The target is a nuclear transport factor 2 family protein from a Gemmatimonadaceae bacterium.

Target sequence: MTTQTKEQELIETEQAFWDAMKSKDGNAAQELTDDGSIIVGAQGVSAIDRKSMARMTAEGKWELKEFSFNEKTRQVRFLTDDIAIVAYSVNERIVVEGKELQFDAHDSSVWIRRDGEWRCALHTESPAGDPFGRDKAPKK

Starting minibinder sequence: SKKDDAEELIARLLLALNINGGDGFDFDEFYEYVAEQFGDSKDVLKIIYDSLKKYAEKNEVSPDLKELIKKLEELIKQ

The two are predicted to dock like this:
Amino acid sequence: MTTQTKEQELIETEQAFWDAMKSKDGNAAQELTDDGSIIVGAQGVSAIDRKSMARMTAEGKWELKEFSFNEKTRQVRFLTDDIAIVAYSVNERIVVEGKELQFDAHDSSVWIRRDGEWRCALHTESPAGDPFGRDKAPKK
Amino acid sequence: SKKDDAEELIARLLLALNINGGDGFDFDEFYEYVAEQFGDSKDVLKIIYDSLKKYAEKNEVSPDLKELIKKLEELIKQ
């Protein structure tokens, strides 16, 4: 088993979590989440258990419509065979209250392997640019 | 367009409201920006105002959001 094989597995695991969010697949999100996983974002710091992650994914108040990783920014670091970090820039398109919003963010995840399965222990998202979008080029 | 810009702007506030009720969101800066950019365009201001009124019909409203809605209403009436 090569380092590239382990790295590719982690990349695919991160992708699977975003796919679960996009498809509102609560069971998939639950399988990928460690109990007490920490979520950090512009709106705060919290801990979430697996059942709550499933519910948020399936019943969330906003919808992830598309995402695109900037693979040139991607970093993968294994601290141990069972603890890894993935970080990257991502573009997201979401719908909230019937209104579409597209933005860039900088994200990272800490993954821990338990009983042969990767589970996310920490996810951080930092929105890029101005919170009101004032730094974007004028639309025509 | 100004309408498209207003739609994107209100979507950002609605996202913050749906995540955690707007905790940590700078409502004063939001108002100042709306007034500066759209203050002379009542139809555009109503896009933002109506969206927030609709949110308020279905959700509890923080004091900060209540004040924003009031200030927008006043701006529209000028």

All structures and effects described here are computed predictions, and none has been measured in an experiment.

## Mutant 1

Does A11R+R12L+I47V in the binder weaken its interaction with the target?

Prediction: Yes, it is far weaker than for the starting design, which is the first reference. In that design, binder R12 on helix 1 rests against target L101 and F132 and hydrogen-bonds to the backbone of target P131. Binder A11 grazes target V96, K99, E100 and L101, while binder I47 has no lasting contact. The mutant cannot be placed reliably on the target. Losing the R12 contacts or crowding position 11 could be responsible, but the replacements are not separated.

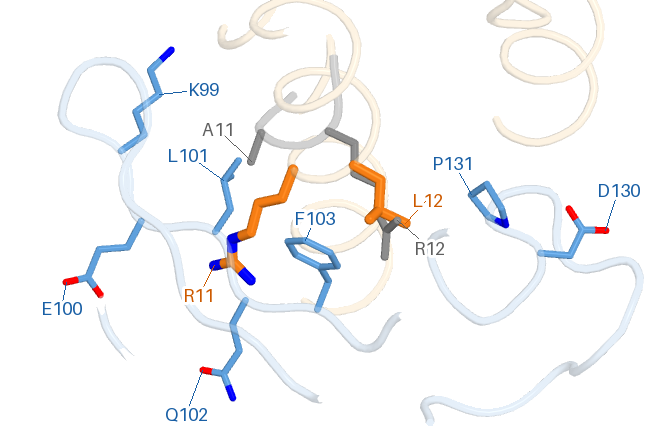
R12L and A11R near target K99, L101, D130 and P131, with old side chains gray, new ones orange and target residues blue. These views use one predicted model apiece and draw its polar contacts as dashes; the description keeps to bonds found in a majority of the models.

## Mutant 2

Does F30A affect how the binder binds the target?

Prediction: It seems to: binding weakens greatly. Binder F30, on helix 2, lies against target F132, as do binder L9, R12, F25, E29 and Y33. With alanine, no dependable binding position emerges. Removing the ring probably hollows out the largely hydrophobic pocket that receives the target's phenylalanine.

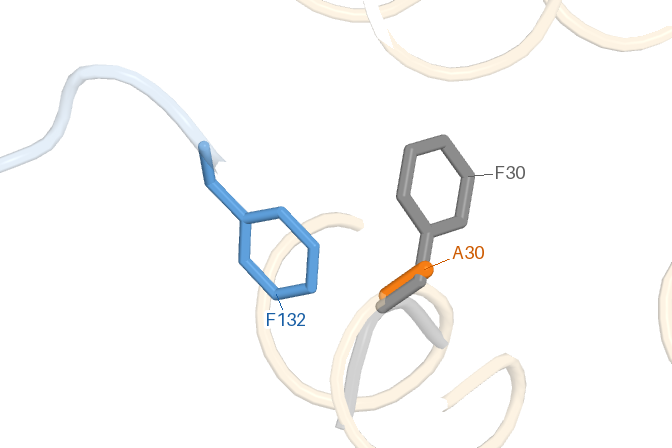
F30A beside target F132, with the mutant laid onto the reference pose.

## Mutant 3

After N18V, does the binder attach to the target better than before?

Prediction: No, it attaches much less well. Binder N18, late in helix 1, touches target K61 and V96 and hydrogen-bonds to target E97. A valine side chain cannot make that bond, which may matter in this sequence, but the mutant's placement is too uncertain to confirm a cause.

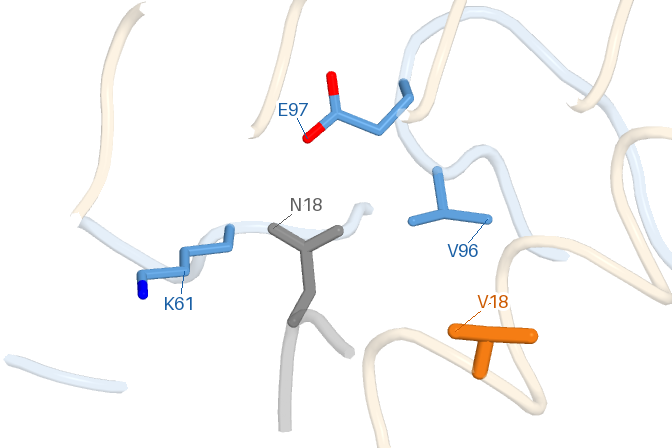
N18V overlaid on the reference pose, near target K61, V96 and E97.

## Mutant 4

Which tag fits L14I: better, worse or tie?

Prediction: Worse, by a wide margin. Binder L14 on helix 1 fits against target V96, E97 and K99, whereas the mutant has no well-defined bound arrangement. Isoleucine is just as large and similarly hydrophobic, so shape is the likelier problem: it branches nearer the backbone and is less comfortable in a helix.

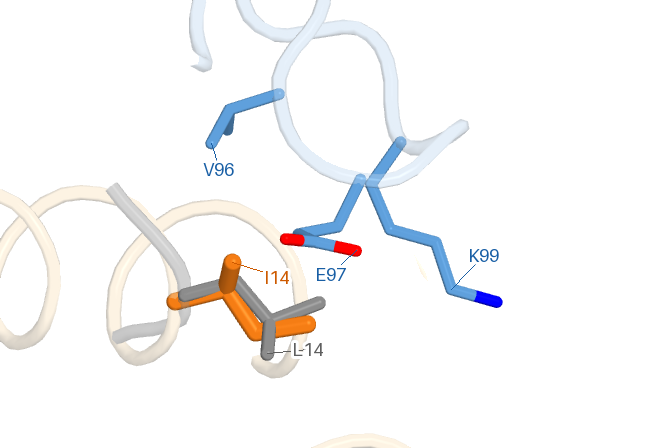
L14I beside target V96, E97 and K99.

## Mutant 5

Does F30M favour or disfavour binding to the target?

Prediction: It disfavours binding, though less severely than alanine does. Methionine keeps the contact with target F132, and binder R12 gains a hydrogen bond to the backbone of target D130 and a contact with target P131. These contacts do not explain the decline. A flexible chain may simply support the pocket less well than a flat ring.

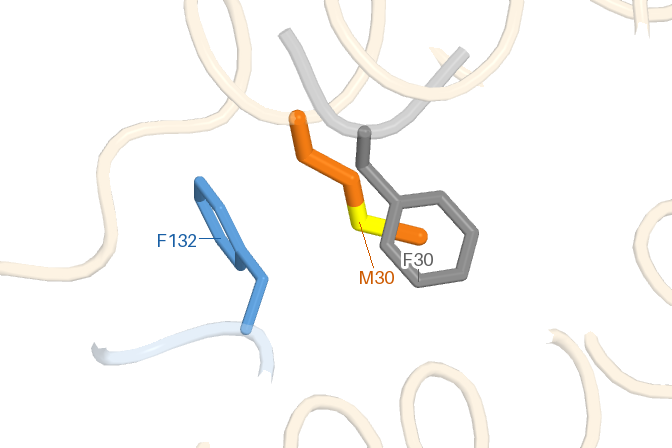
F30M next to target F132.

## Mutant 6

Does E8D weaken the interaction between the binder and the target?

Prediction: No, the interaction tightens. Binder E8 on helix 1 touches target L101 and forms a salt bridge with target K136. The shorter aspartate keeps the negative charge but pairs with target K139 instead. Its reach may suit this lysine-rich end of the target better, although exchanging one bridge for another does not clearly account for the gain. E8D is carried forward in the new reference.

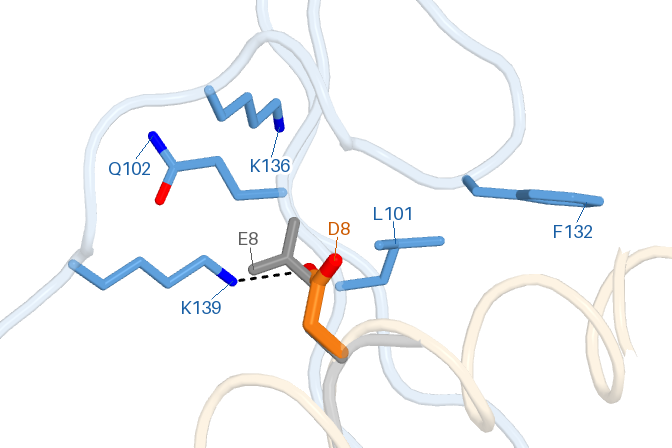
E8D among target L101, F132, K136 and K139.

## Mutant 7

Does E7D+L9F+L14E affect how the binder binds the target?

Prediction: It seems to: binding weakens sharply. All three positions lie on helix 1. In the reference, binder E7 forms a salt bridge with target K99, binder L9 meets target F132, and binder L14 meets target V96, E97 and K99. The mutant yields no trustworthy complex. A new negative charge beside target E97 is one suspect, as are a shorter acid at position 7 and extra bulk at position 9.

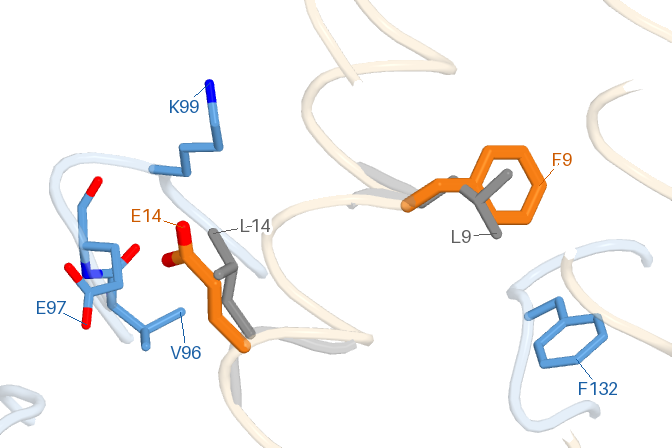
L14E and L9F laid onto the reference pose, with target V96, E97, K99 and F132.

## Mutant 8

After A11G, does the binder attach better than before?

Prediction: No, it attaches less well. Binder A11 only brushes target V96, K99, E100 and L101, and glycine still brushes all but E100. Binder E7 gains some packing against target K99. With so little change in contacts, the cost plausibly comes from glycine's flexibility, which tends to destabilise a helix.

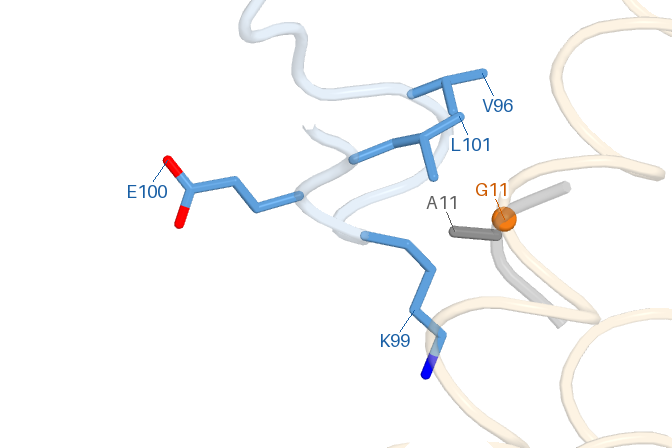
A11G facing target V96, K99, E100 and L101.

## Mutant 9

Which tag fits N18V+I19M+S51D: better, worse or tie?

Prediction: Better. Binder V18 keeps the contacts with target K61 and V96 but gives up the hydrogen bond to target E97. Binder M19 retains target Q43 and also reaches target W62. On helix 3, binder D51 replaces serine's hydrogen bond to target K99 with a salt bridge and packing, while binder I10 and L14 lose touch with that lysine.

N18V alone does badly in the starting design, so the new tryptophan contact, the added charge pair or the E8D background may offset or alter its effect. All three replacements join E8D in the reference.

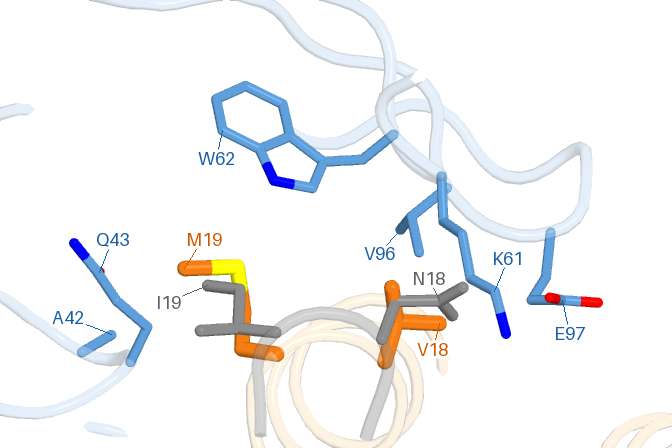
N18V and I19M near target Q43, K61, W62, V96 and E97.

## Mutant 10

Does D8E+V18Y+M19I favour or disfavour binding?

Prediction: It strongly disfavours binding. Binder D8 by now only skims target L101 and K136, and glutamate restores the salt bridge to K136. Binder Y18 adds a hydrogen bond to target E97. However, binder I19 no longer reaches target W62, the binder shifts position, and its D51 stops packing against target K99. The new polar bonds apparently cannot make up for a disturbed fit.

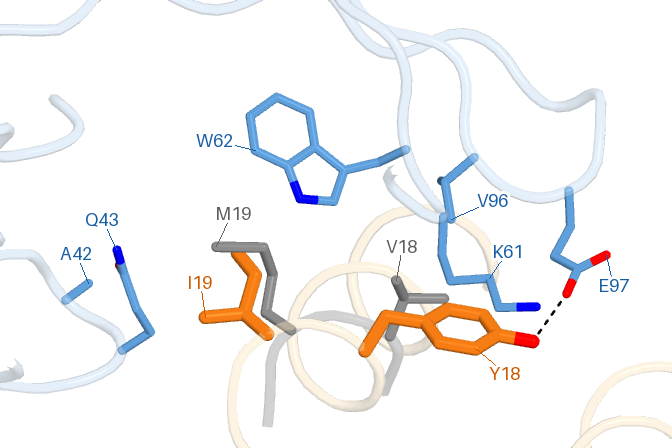
V18Y and M19I with target Q43, K61, W62, V96 and E97.

## Mutant 11

Does L9Y+D26V+D51E weaken the interaction?

Prediction: Yes, it weakens it greatly. In the reference, binder L9 sits against target F132, binder D26 in a loop grazes the same ring, and binder D51 pairs with target K99. The mutant finds no convincing placement. Tyrosine might crowd the pocket, valine might disturb the loop, or the longer acid might misalign the salt bridge; these possibilities cannot be told apart.

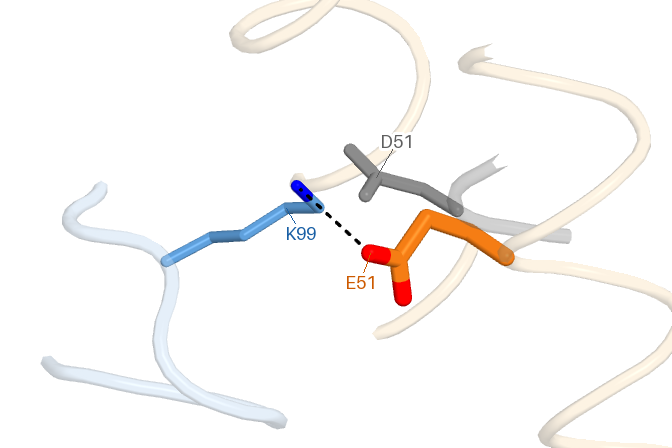
D51E beside target K99.

## Mutant 12

Does D51Y affect how the binder binds the target?

Prediction: It seems to: binding becomes much weaker. Tyrosine at binder position 51 still lies against target K99, but the salt bridge made by aspartate is gone. As this is the only replacement, it suggests that contact with the lysine is not enough and that a compact, negatively charged partner suits it far better.

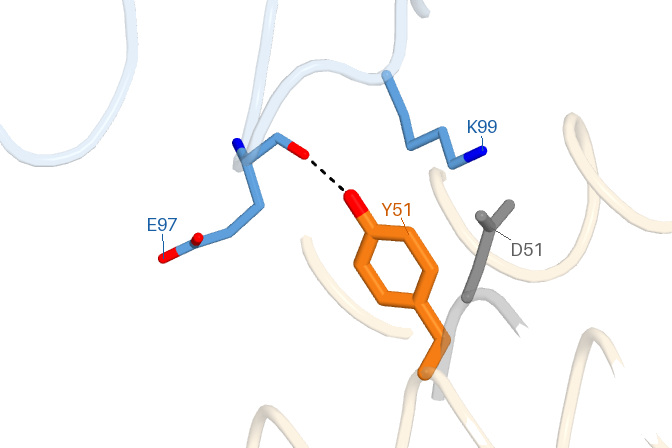
D51Y near target E97 and K99.

## Mutant 13

After F30A is made in the current reference, does the binder attach better?

Prediction: No, it attaches less well. This time alanine remains in contact with target F132. Binder I10 and L14 gain contacts with target K99 and V96, respectively, and binder R12 bonds to the backbone of target D130. The penalty is milder than in mutant 2, perhaps because the replacements adopted since then help hold the complex together, but the pocket still seems to need the ring.

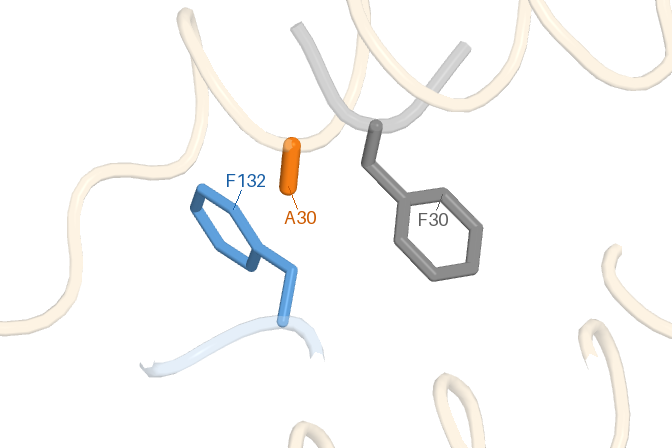
F30A next to target F132.

## Mutant 14

Which tag fits E7W+F30Y+N59D: better, worse or tie?

Prediction: Worse, and greatly so. Binder W7 touches target K99 but cannot keep glutamate's salt bridge. Binder Y30 still meets target F132, although binder Y33 no longer does, and binder loop position 59 loses its faint contact with target K61. Binder I10 and L14 regain target K99, and binder R12 bonds to the backbone of target P131, without rescuing the mutant. The lost charge pair is a plausible cause, though it is not tested alone.

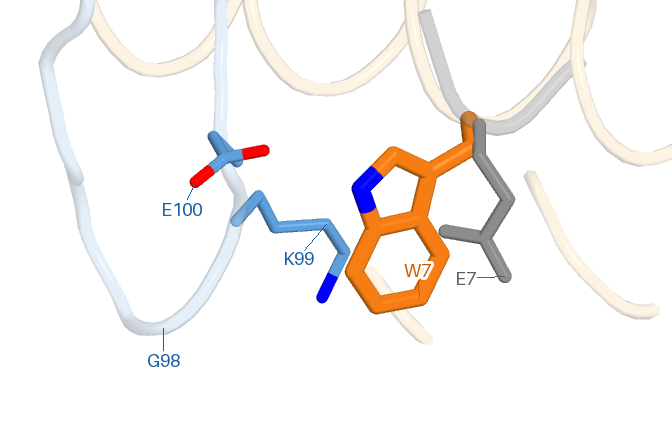
E7W beside target G98, K99 and E100.

## Mutant 15

Does K2R favour or disfavour binding to the target?

Prediction: It heavily disfavours binding. Binder K2, in the loop at the start of the chain, has no persistent contact with the target, and arginine preserves its charge. Even so, the mutant cannot be positioned with any certainty. The contacts offer no explanation.

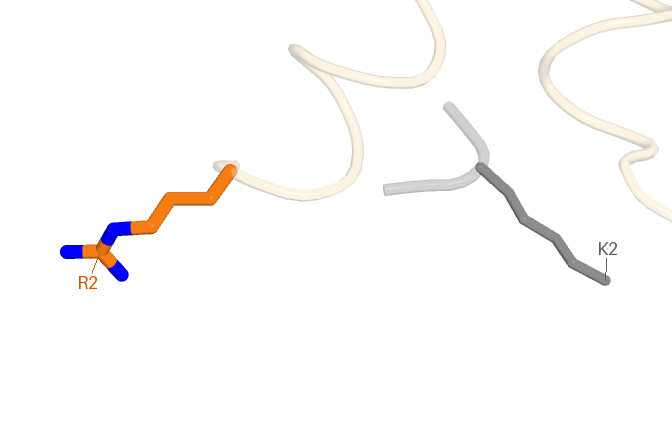
K2R laid onto the reference pose, with no target residue close enough to be drawn.

## Mutant 16

Does D8Y+R12K+L14K weaken the interaction?

Prediction: Yes, it weakens it severely. In the reference, binder D8 skims target L101 and K136, binder R12 lies along target L101, F132 and G133, and binder L14 touches target E97. No reliable complex emerges for the mutant. Lysine at 12 lacks arginine's broad, flat end group, while the other replacements remove an acid and a hydrophobic side chain from helix 1. Any of these could contribute.

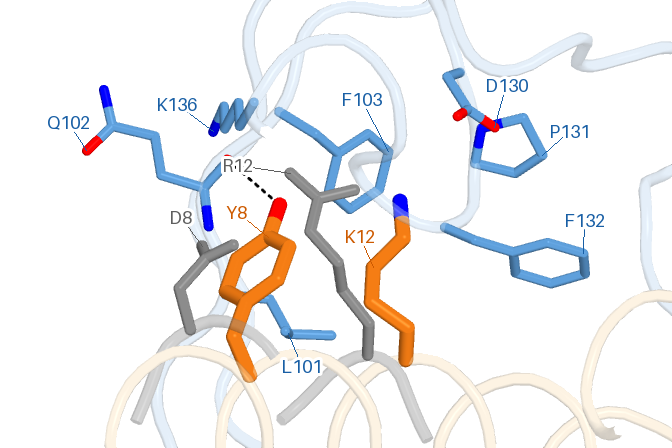
R12K and D8Y near target L101, D130, P131, F132 and K136.

## Mutant 17

Does D5A+F25Y+Q37E affect how the binder binds the target?

Prediction: It seems to: binding improves. Binder D5 on helix 1 has no stable target contact, whereas alanine settles against target A137. Binder Y25, in a loop, keeps phenylalanine's contact with target F132, and position 37 on helix 2 still has no lasting partner. Elsewhere, binder R12 bonds to the backbone of target D130, binder L14 gains target V96, and binder Y33 loses target F132. The small nonpolar contact at position 5 may help, but no single replacement can be credited. All three are kept.

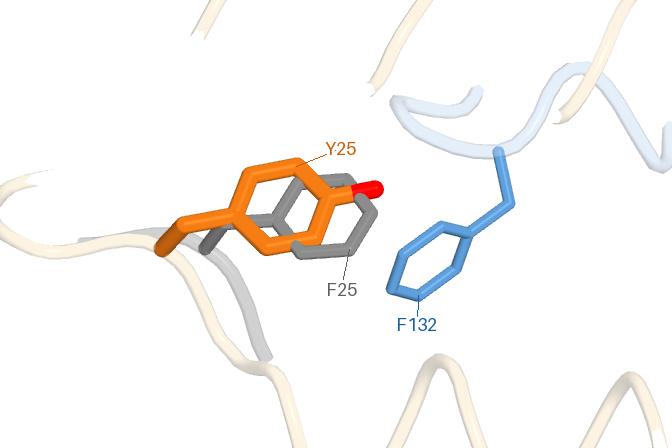
F25Y beside target F132.

## What this target wants

The best design overall is mutant 17, which carries D5A+E8D+N18V+I19M+F25Y+Q37E+S51D relative to the start. It is predicted to bind far better than the starting design, and its interface is modelled with confidence.

Final sequence: SKKDAAEDLIARLLLALVMNGGDGYDFDEFYEYVAEEFGDSKDVLKIIYDDLKKYAEKNEVSPDLKELIKKLEELIKQ

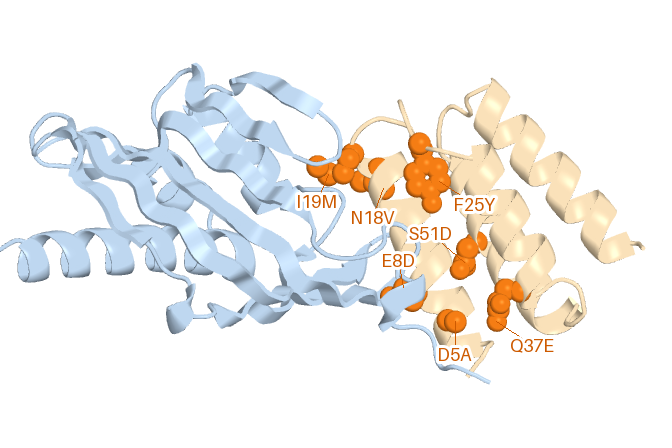
The whole final complex, with the target pale blue, the binder pale orange and side chains that differ from the start as orange spheres.

The predictions favour a largely hydrophobic pocket around target F132, built from binder L9, R12, Y25, E29 and F30. Position 30 does better with phenylalanine than with alanine or methionine. At the rim, binder R12 bonds to the target backbone, and binder E29 and Y33 engage target R134.

They also favour complementary charges: binder E7 and D51 pair with target K99, and binder K58 pairs with target E97. The case for a short acid is most direct at position 51. Aspartate is also preferred to glutamate at binder position 8, although it makes no firm contact in the final complex.

Along binder helix 1, the favoured side chains are mostly nonpolar: small A5 and A11 against target A137 and L101, L14 and V18 against target V96, and L15 and M19 against target W62. Binder A5, V18 and M19 are supported only in combination with other replacements.

The predictions argue against removing the ring at binder position 30, placing glycine at 11 or isoleucine at 14, and trading the acid at 51 for tyrosine. Combinations that replace binder E7, L9 or R12 also fare poorly. An extra hydrogen bond or contact is not enough to expect tighter binding when the existing fit or charge pairing is lost.